# A minibinder against a Thermoanaerobacterium Fur family regulator

The target was a Fur family transcriptional regulator from Thermoanaerobacterium. Its site was a mostly helical surface of hydrophobic and charged side chains, bordered by loops and a strand.

Target sequence: MIELENASLQNLVDFLKKTGVKITLTRLILLKTFTNNPDVHFDFNSLLSIVRKEDSNYGIATLYRNLDMLIEKNIISVNTIDNVKYYELITPQKGSIHIHLICKHCKNVEEYSGYEIIQFLNLIKDKYGFDINYGSINVYGICKKCREKAKE

Starting minibinder, 90 residues: SIREELISELESLLSDIEGGGDVEEAKERLKKIRKKYLEEAEKLLEEEDSEDVKDLVEMVKMMGSFLASEFFSRDDLEEFVEDVIRELKQ

The two are predicted to dock like this:
Amino acid sequence: MIELENASLQNLVDFLKKTGVKITLTRLILLKTFTNNPDVHFDFNSLLSIVRKEDSNYGIATLYRNLDMLIEKNIISVNTIDNVKYYELITPQKGSIHIHLICKHCKNVEEYSGYEIIQFLNLIKDKYGFDINYGSINVYGICKKCREKAKE
Amino acid sequence: SIREELISELESLLSDIEGGGDVEEAKERLKKIRKKYLEEAEKLLEEEDSEDVKDLVEMVKMMGSFLASEFFSRDDLEEFVEDVIRELKQ
């Protein structure tokens, strides 16, 4: 895992260069998109729209190729919610486990990061001896708003 | 070369897409093209560890990421194939 404490563009560029990756303009634009938006979960089409503001000729194949490279290098992660892939920057500030609460009715997604998750992870470590580094959990259900609507 | 053969097959596929061919059949054809050329490109990489061959392998592997997507129209498929051809010719 590279040191992404600042998640600065230059730190990522330096890391990729050291691993033999060429820093093309299209790769720089994509890196800048993620570093300027570290908390955003992007689907593919939103990424394509954003990078095309910088380079109107940014191709679909080019974007897939660059995303695959960033995933392989553990700079971004991908999570699938309702068959849609979302991409986000990996940063030290996000903690080890991301929990997404997904409403089956309205499709709203909330992130849960309460301290209770730490207790759960410790139970897993104690029972199974499993050293948890990071992960993502999708929890499907019915949100409070939709539950209250159904009572009406 | 493998690169030239791949370009030729992709140009044929693009022509069929532009001619109004069935999108699902075109996707299946792209899957077959990827399978064939991934095997050939990886063999070549074992014999020739060059940046050109690495680029070819990366291009062919990336087609899998596109093919795993469920949300593409005929226009997206056409644009993708055009993009791959353009990248291979560089």
């Amino acid at each position: 895992m590279i040191e992404l404490e600042n998640a600065s563009l230059q730190n990522l560029v330096d890391f990729l260069k050291k691993t033999g990756v060429k820093i093309t303009l299209t790769r720089l634009i994509l890196l800048k998109t993620f570093t300027n938006n570290p908390d955003v979960h992007f689907d593919f089409n939103s990424l394509l729209s954003i990078v095309r503001k910088e380079d109107s000729n940014y191709g679909i194949a080019t974007l897939y190729r660059n995303l695959d490279m960033l995933i392989e290098k553990n700079i971004i992660s991908v999570n699938t919610i309702d068959n849609v892939k979302y991409y986000e920057l990996i940063t030290p500030q996000k903690g080890s486990i991301h929990i997404h609460l997904i409403c089956k009715h309205c499709k709203n997604v909330e992130e849960y990061s309460g301290y209770e998750i730490i207790q759960f992870l410790n139970l897993i470590k104690d029972k199974y001896g499993f050293d948890i580094n990071y992960g993502s959990i999708n929890v499907y259900g019915i949100c409070k708003k939709c539950r209250e609507k159904a009572k009406e | 070369s493998i690169r030239e053969e791949l370009i030729s097959e992709l140009e044929s596929l693009l022509s069929d897409i532009e001619g109004g061919g069935d999108v699902e059949e075109a996707k299946e054809r792209l899957k077959k093209i990827r399978k064939k050329y991934l095997e050939e490109a990886e063999k070549l990489l074992e014999e020739e560890d060059s940046e050109d061959v690495k680029d070819l392998v990366e291009m062919v592997k990336m087609m899998g990421s596109f093919l795993a997507s469920e949300f593409f129209s005929r226009d997206d498929l056409e644009e993708f194939v055009e993009d791959v051809i353009r990248e291979l010719k560089q």

The binder met the site with helix 3, helix 4 and the loop between them. Every gain, loss and unchanged result described here was estimated by computation, as was every structure, and none was measured. Each round altered the parent sequence, meaning the best design up to that point, and was compared with it.

## The connecting loop and helix 3

Round 1 introduced p.Phe71Tyr in the binder's loop, where the phenylalanine had rested against target Val84. The substitution was expected to make no real difference and was not kept. Tyrosine held the same contact, suggesting that its hydroxyl added little.

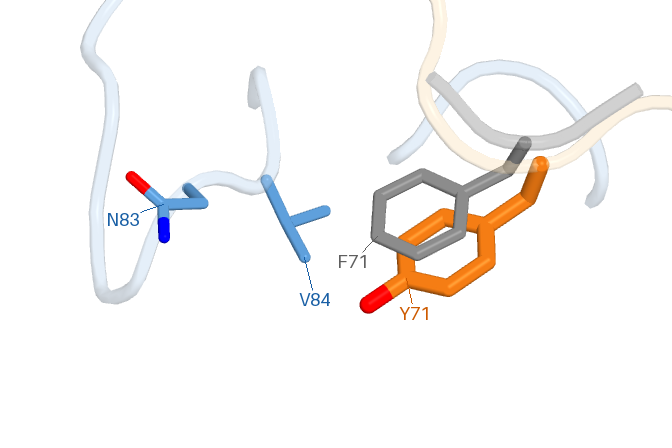
The p.Phe71Tyr substitution, with the old side chain in gray, the new one in orange and target Asn83 and Val84 in blue. Throughout, dashed lines are the polar contacts of just the one model drawn; only those that persist from model to model count as bonds in the text.

Round 2 paired p.Asp55Ser with p.Phe66Lys in helix 3. Binder Asp55 had formed a salt bridge with target Arg65, and Phe66 had lain against target Ile60 and Tyr64. Together they were expected to hurt badly, and the binder could not be placed reliably. Losing a charge pair and putting lysine on a hydrophobic patch were both plausible causes.

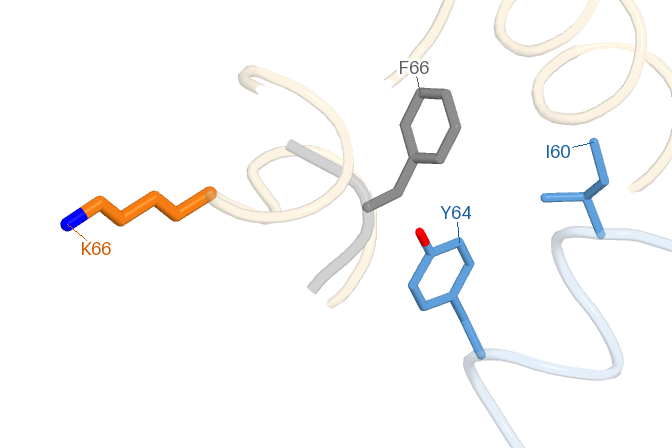
The p.Phe66Lys substitution, laid onto the earlier design's pose, with target Ile60 and Tyr64.

Round 3 combined p.Ser50Asn, p.Asp55Glu and p.Met59Phe. The loop serine had no lasting target contact, whereas the aspartate and methionine of helix 3 both met target Arg65. This set was expected to hurt. No dependable pose emerged, leaving it unclear whether the longer acid, the rigid ring or the loop change was responsible.

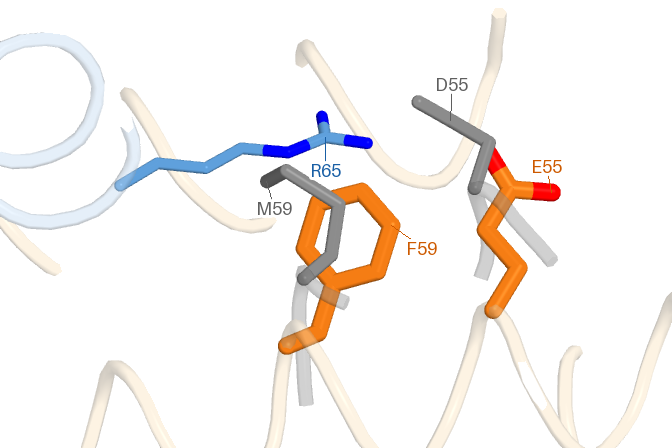
The p.Asp55Glu and p.Met59Phe substitutions beside target Arg65.

## The two helices around target Thr62 and Arg65

Round 4 made p.Glu87Gln in helix 4, where the glutamate had a hydrogen bond to target Thr62 and a salt bridge to target Arg65. The change was expected to help, and it entered the parent sequence. Glutamine hydrogen-bonded to both residues. A neutral amide may have been cheaper to desolvate, or better tolerated near binder Asp83, than another carboxylate.

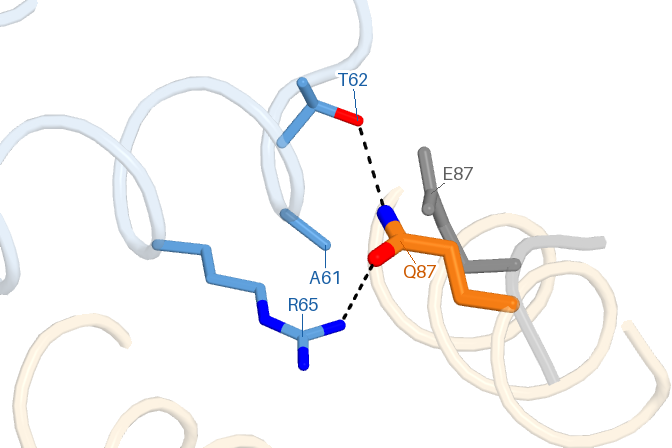
The p.Glu87Gln substitution with target Ala61, Thr62 and Arg65.

Round 5 brought together p.Glu58Phe, p.Ser65Thr and p.Asp83Gly. In helix 3, binder Glu58 had paired with target Arg65, while binder Ser65 had touched target Tyr64 and hydrogen-bonded to Asp68. In helix 4, Asp83 had hydrogen-bonded to the target backbone at Ala61 and Thr62. The trio was expected to hurt severely and gave no trustworthy pose. Lost polar contacts or a helix loosened by glycine could have explained this.

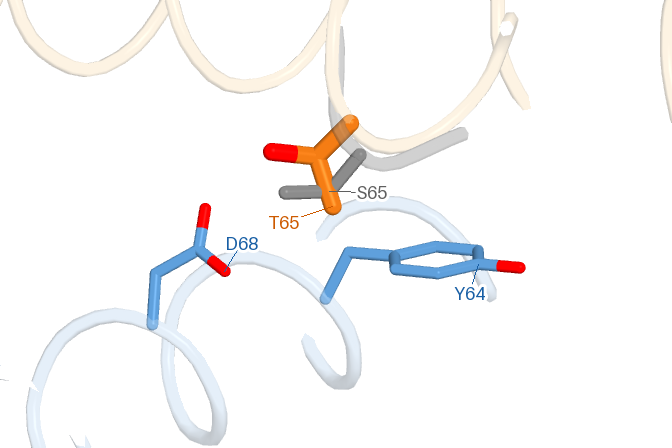
The p.Ser65Thr substitution, laid onto the earlier design's pose, with target Tyr64 and Asp68.

Round 6 tested p.Val84Arg at a helix 4 position that had only grazed target Ala61. On its own, it was expected to hurt greatly. The binder's placement became uncertain, perhaps because a long, positive side chain fitted poorly where the helix approached the target.

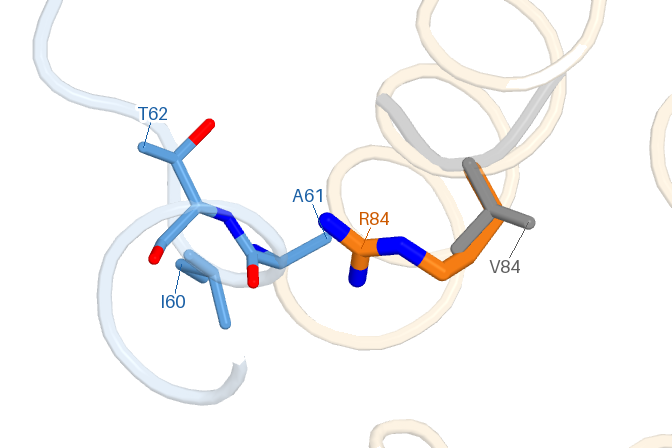
The p.Val84Arg substitution, laid onto the earlier design's pose, with target Ile60, Ala61 and Thr62.

## The binder's loops and neighbouring helical positions

Round 7 joined p.Glu70Asp in the connecting loop with p.Asp76Asn in helix 4. The glutamate had lacked a steady partner, and the aspartate had just brushed target Ile60. Expected to help, the pair was carried forward. Asn76 settled against target Ile60, and Asp70 lightly touched target Asn83 and Val84. Binder Ser69 also gained contact with target Tyr64, and binder Phe71 with target Phe44 and Asn45. The loop appeared to have seated more closely, although neither substitution could be credited alone.

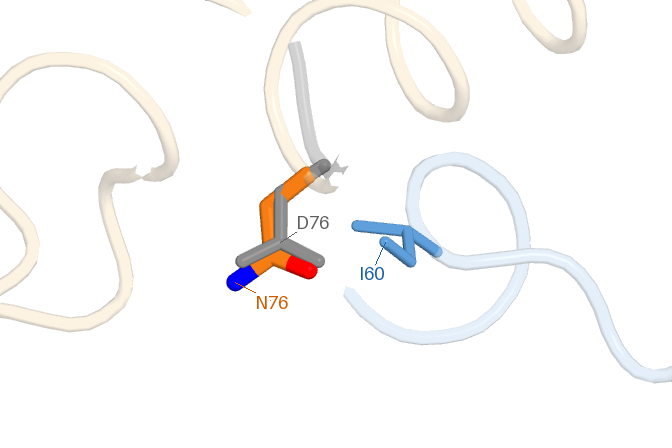
The p.Asp76Asn substitution beside target Ile60.

In round 8, p.Ser69Ile replaced the loop serine that had both touched and hydrogen-bonded to target Tyr64. This was expected to hurt substantially, and no reliable complex was obtained. Isoleucine removed the hydroxyl and added branched bulk, so the position probably called for something small and polar.

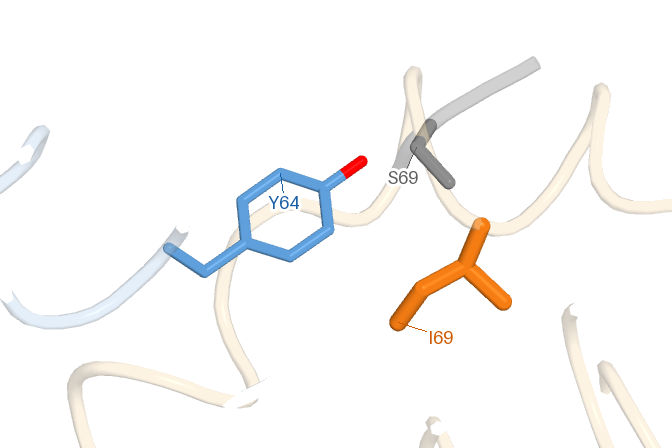
The p.Ser69Ile substitution beside target Tyr64.

Round 9 comprised p.Asp55Pro, p.Ser69Thr and p.Phe71Val. The aspartate had paired with target Arg65, the serine had bonded to target Tyr64, and the phenylalanine had covered target Phe44, Asn45, Leu48 and Ile60. The combination was expected to hurt badly. The pose was unresolved; proline may have disrupted helix 3 besides removing a salt bridge, but the loop changes could also have contributed.

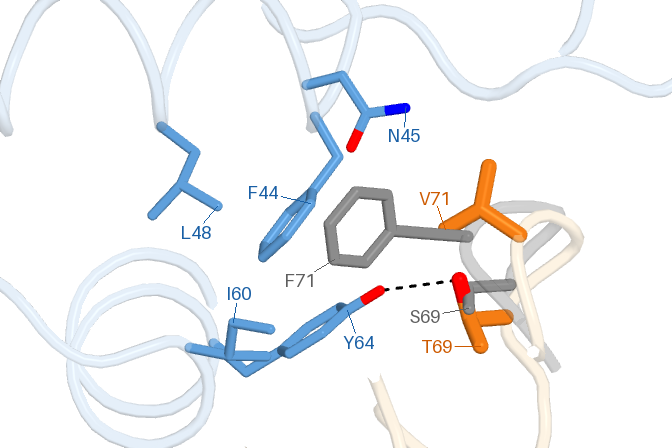
The p.Phe71Val and p.Ser69Thr substitutions with target Phe44, Asn45, Leu48, Ile60 and Tyr64.

Round 10 made p.Phe71Asn alone, removing the ring from that same patch around target Phe44. The expected effect was neutral, and the parent sequence kept phenylalanine. Asparagine hydrogen-bonded to target Asn45, possibly offsetting the lost packing. Taken with the earlier tyrosine, this suggested a fairly tolerant position.

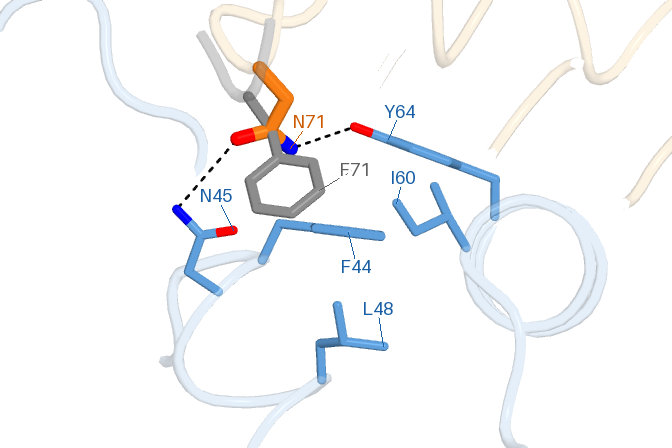
The p.Phe71Asn substitution with target Phe44, Asn45, Leu48, Ile60 and Tyr64.

Round 11 placed p.Gly21Ala in another binder loop, where glycine had made no persistent target contact. It was expected neither to help nor to hurt and was set aside. Alanine likewise found no partner, consistent with a position away from the interface.

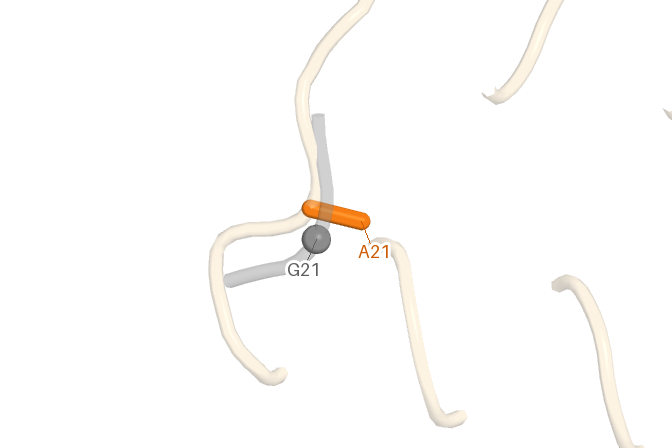
The p.Gly21Ala substitution, with no target residue close enough to be drawn.

## The face over target Ile60, Ala61 and Tyr64

Round 12 changed helix 3 through p.Met62Phe, p.Ser65Phe and p.Phe66Glu. The methionine had spanned target Ala61, Tyr64 and Arg65, the serine had bonded to target Asp68, and the phenylalanine had covered target Ile60 and Tyr64. These substitutions were expected to hurt heavily. Phe62 retained only target Arg65, Phe65 scarcely reached target Asp68, and Glu66 lay against target Lys85. Binder Ser69 lost target Tyr64, which instead met binder Phe72 and Phe80. Added bulk and misplaced charge had probably shifted the interface.

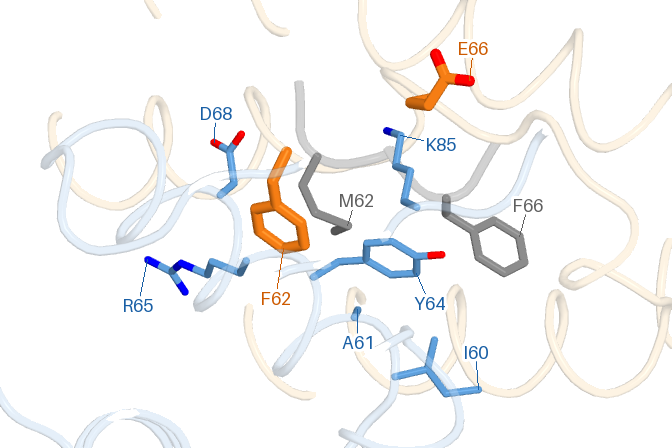
The p.Met62Phe and p.Phe66Glu substitutions with target Ile60, Ala61, Tyr64, Arg65, Asp68 and Lys85.

Round 13 applied p.Phe80Val and p.Asp83Thr to helix 4. The ring had sat on target Ile60 and Ala61, and the aspartate had hydrogen-bonded to the target backbone from Ile60 through Thr62. The pair was expected to hurt by a wide margin. Val80 reached only target Ile60, and Thr83 touched target Ala61 without those bonds, although binder Glu79 gained one to the Ile60 backbone. Carboxylates suit the exposed amides at the start of a helix, and threonine probably could not cap the target helix in the same way. The lost ring may have mattered too.

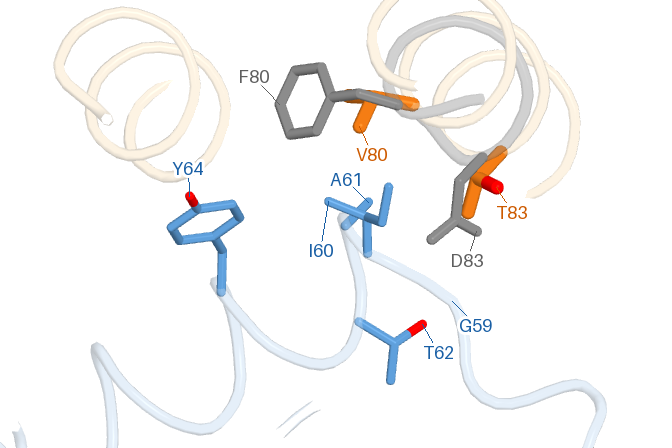
The p.Asp83Thr and p.Phe80Val substitutions with target Gly59, Ile60, Ala61, Thr62 and Tyr64.

Round 14 coupled p.Asp70Gln with the reversion p.Gln87Glu. Binder Asp70 had skimmed target Asn83 and Val84, and Gln87 had bonded to target Thr62 and Arg65. The two were expected to hurt. Glu87 regained its salt bridge, Gln70 only brushed target Asn83, and binder Ser69 lost its packing against target Tyr64. This agreed with round 4, though the loop substitution may have shared the blame.

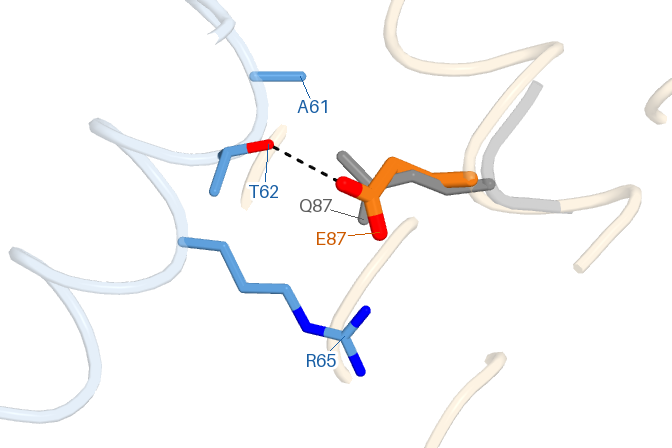
The p.Gln87Glu substitution with target Ala61, Thr62 and Arg65.

Round 15 introduced p.Glu51Asp, p.Met62Ala and p.Val84Ala. The glutamate in helix 3 had no regular target contact, the methionine had lain across target Ala61, Tyr64 and Arg65, and the valine had grazed target Ala61. The set was expected to help and joined the parent sequence. Ala62 still met target Tyr64 and Arg65, while contacts at binder positions 51 and 84 were unchanged. Binder Asp55 and Glu58 gained packing against target Arg65, and Glu58 added a salt bridge to target Arg27. Meanwhile, Arg65 lost its contact with binder Met59 and its hydrogen bond to Gln87. Smaller side chains may have let the helices settle closer, but no substitution was isolated.

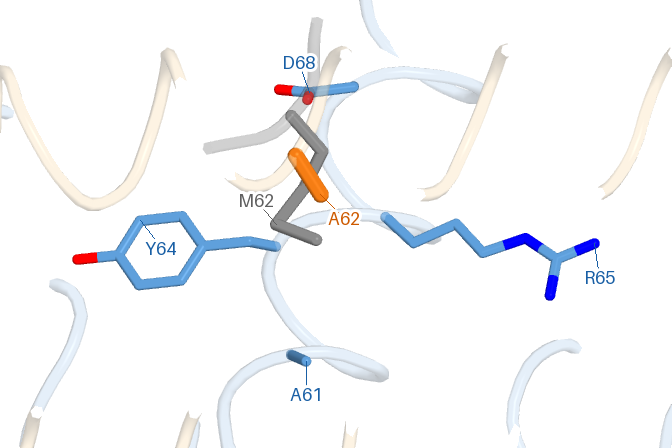
The p.Met62Ala substitution with target Ala61, Tyr64, Arg65 and Asp68.

Round 16 combined p.Ala62Tyr, at the alanine facing target Tyr64 and Arg65, with p.Phe71Ile, at the ring covering target Phe44, Asn45, Leu48 and Ile60. This pairing was expected to hurt sharply. Tyr62 gained a hydrogen bond to target Asp68 while binder Ser65 lost its own, and the salt bridge to target Arg27 disappeared. Ile71 kept only target Phe44 and Asn45. The tyrosine may have displaced helix 3, with reduced loop packing as another possible cost.

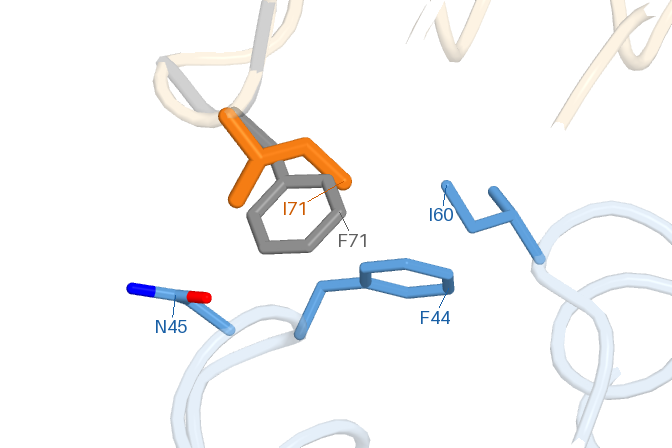
The p.Phe71Ile substitution, with the old binder laid onto the new pose, beside target Phe44, Asn45 and Ile60.

Round 17 made p.Phe80Ile in helix 4, where the ring had contacted target Ile60, Ala61 and Tyr64. This single change was expected to hurt greatly. Isoleucine touched only Ile60, and binder Asp55, Met59 and Phe66 lost packing against target Arg65, Ala61 and Ile60, respectively. Hydrophobicity alone seemed insufficient, and the broad ring probably helped seat both helices.

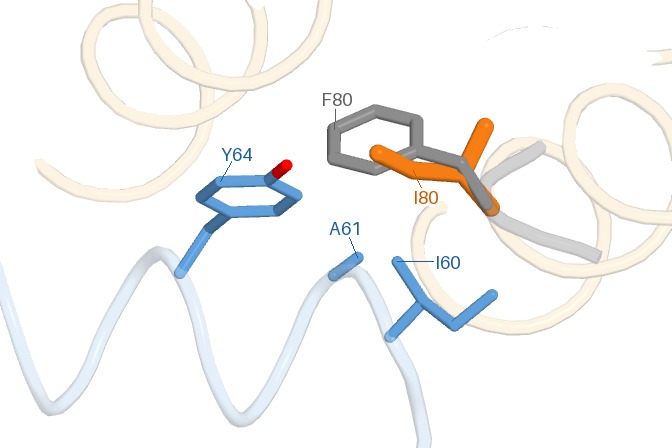
The p.Phe80Ile substitution with target Ile60, Ala61 and Tyr64.

## The whole interface

The best design came from round 15 and was predicted to be far better than the start. It carried p.Glu51Asp, p.Met62Ala, p.Glu70Asp, p.Asp76Asn, p.Val84Ala and p.Glu87Gln.

Final sequence: SIREELISELESLLSDIEGGGDVEEAKERLKKIRKKYLEEAEKLLEEEDSDDVKDLVEMVKAMGSFLASDFFSRDNLEEFVEDAIRQLKQ

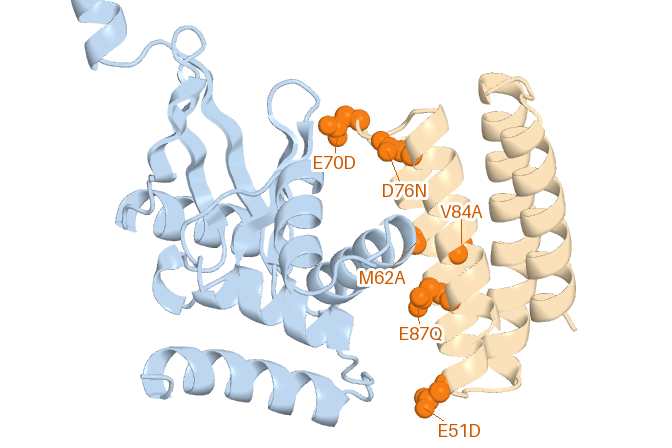
The whole final complex, with the target in pale blue, the binder in pale orange and side chains that differ from the start as orange spheres.

The predictions favored an aromatic centre, with binder Phe66 and Phe80 over target Ile60 and Tyr64. Around it, they favored short polar side chains: binder Ser65 for target Asp68, Ser69 for target Tyr64, and Asp83 for the target backbone from Ile60 to Thr62. Acids at binder positions 55, 58 and 79 matched target Arg65, Arg27 and Arg52. Among these binder residues, only Phe80 and Ser69 were tested singly.

Glutamine was preferred to glutamate at binder position 87, although it was not among the final design's steady contacts. Asp70 with Asn76, and alanines at 62 and 84, were favored as parts of combinations, while position 71 accepted tyrosine or asparagine. The predictions argued against isoleucine at 69 or 80 and arginine at 84. With less certainty about individual causes, they also disfavored large rings at 62 or 65, charge at 66, and proline or glycine in the contacting helices.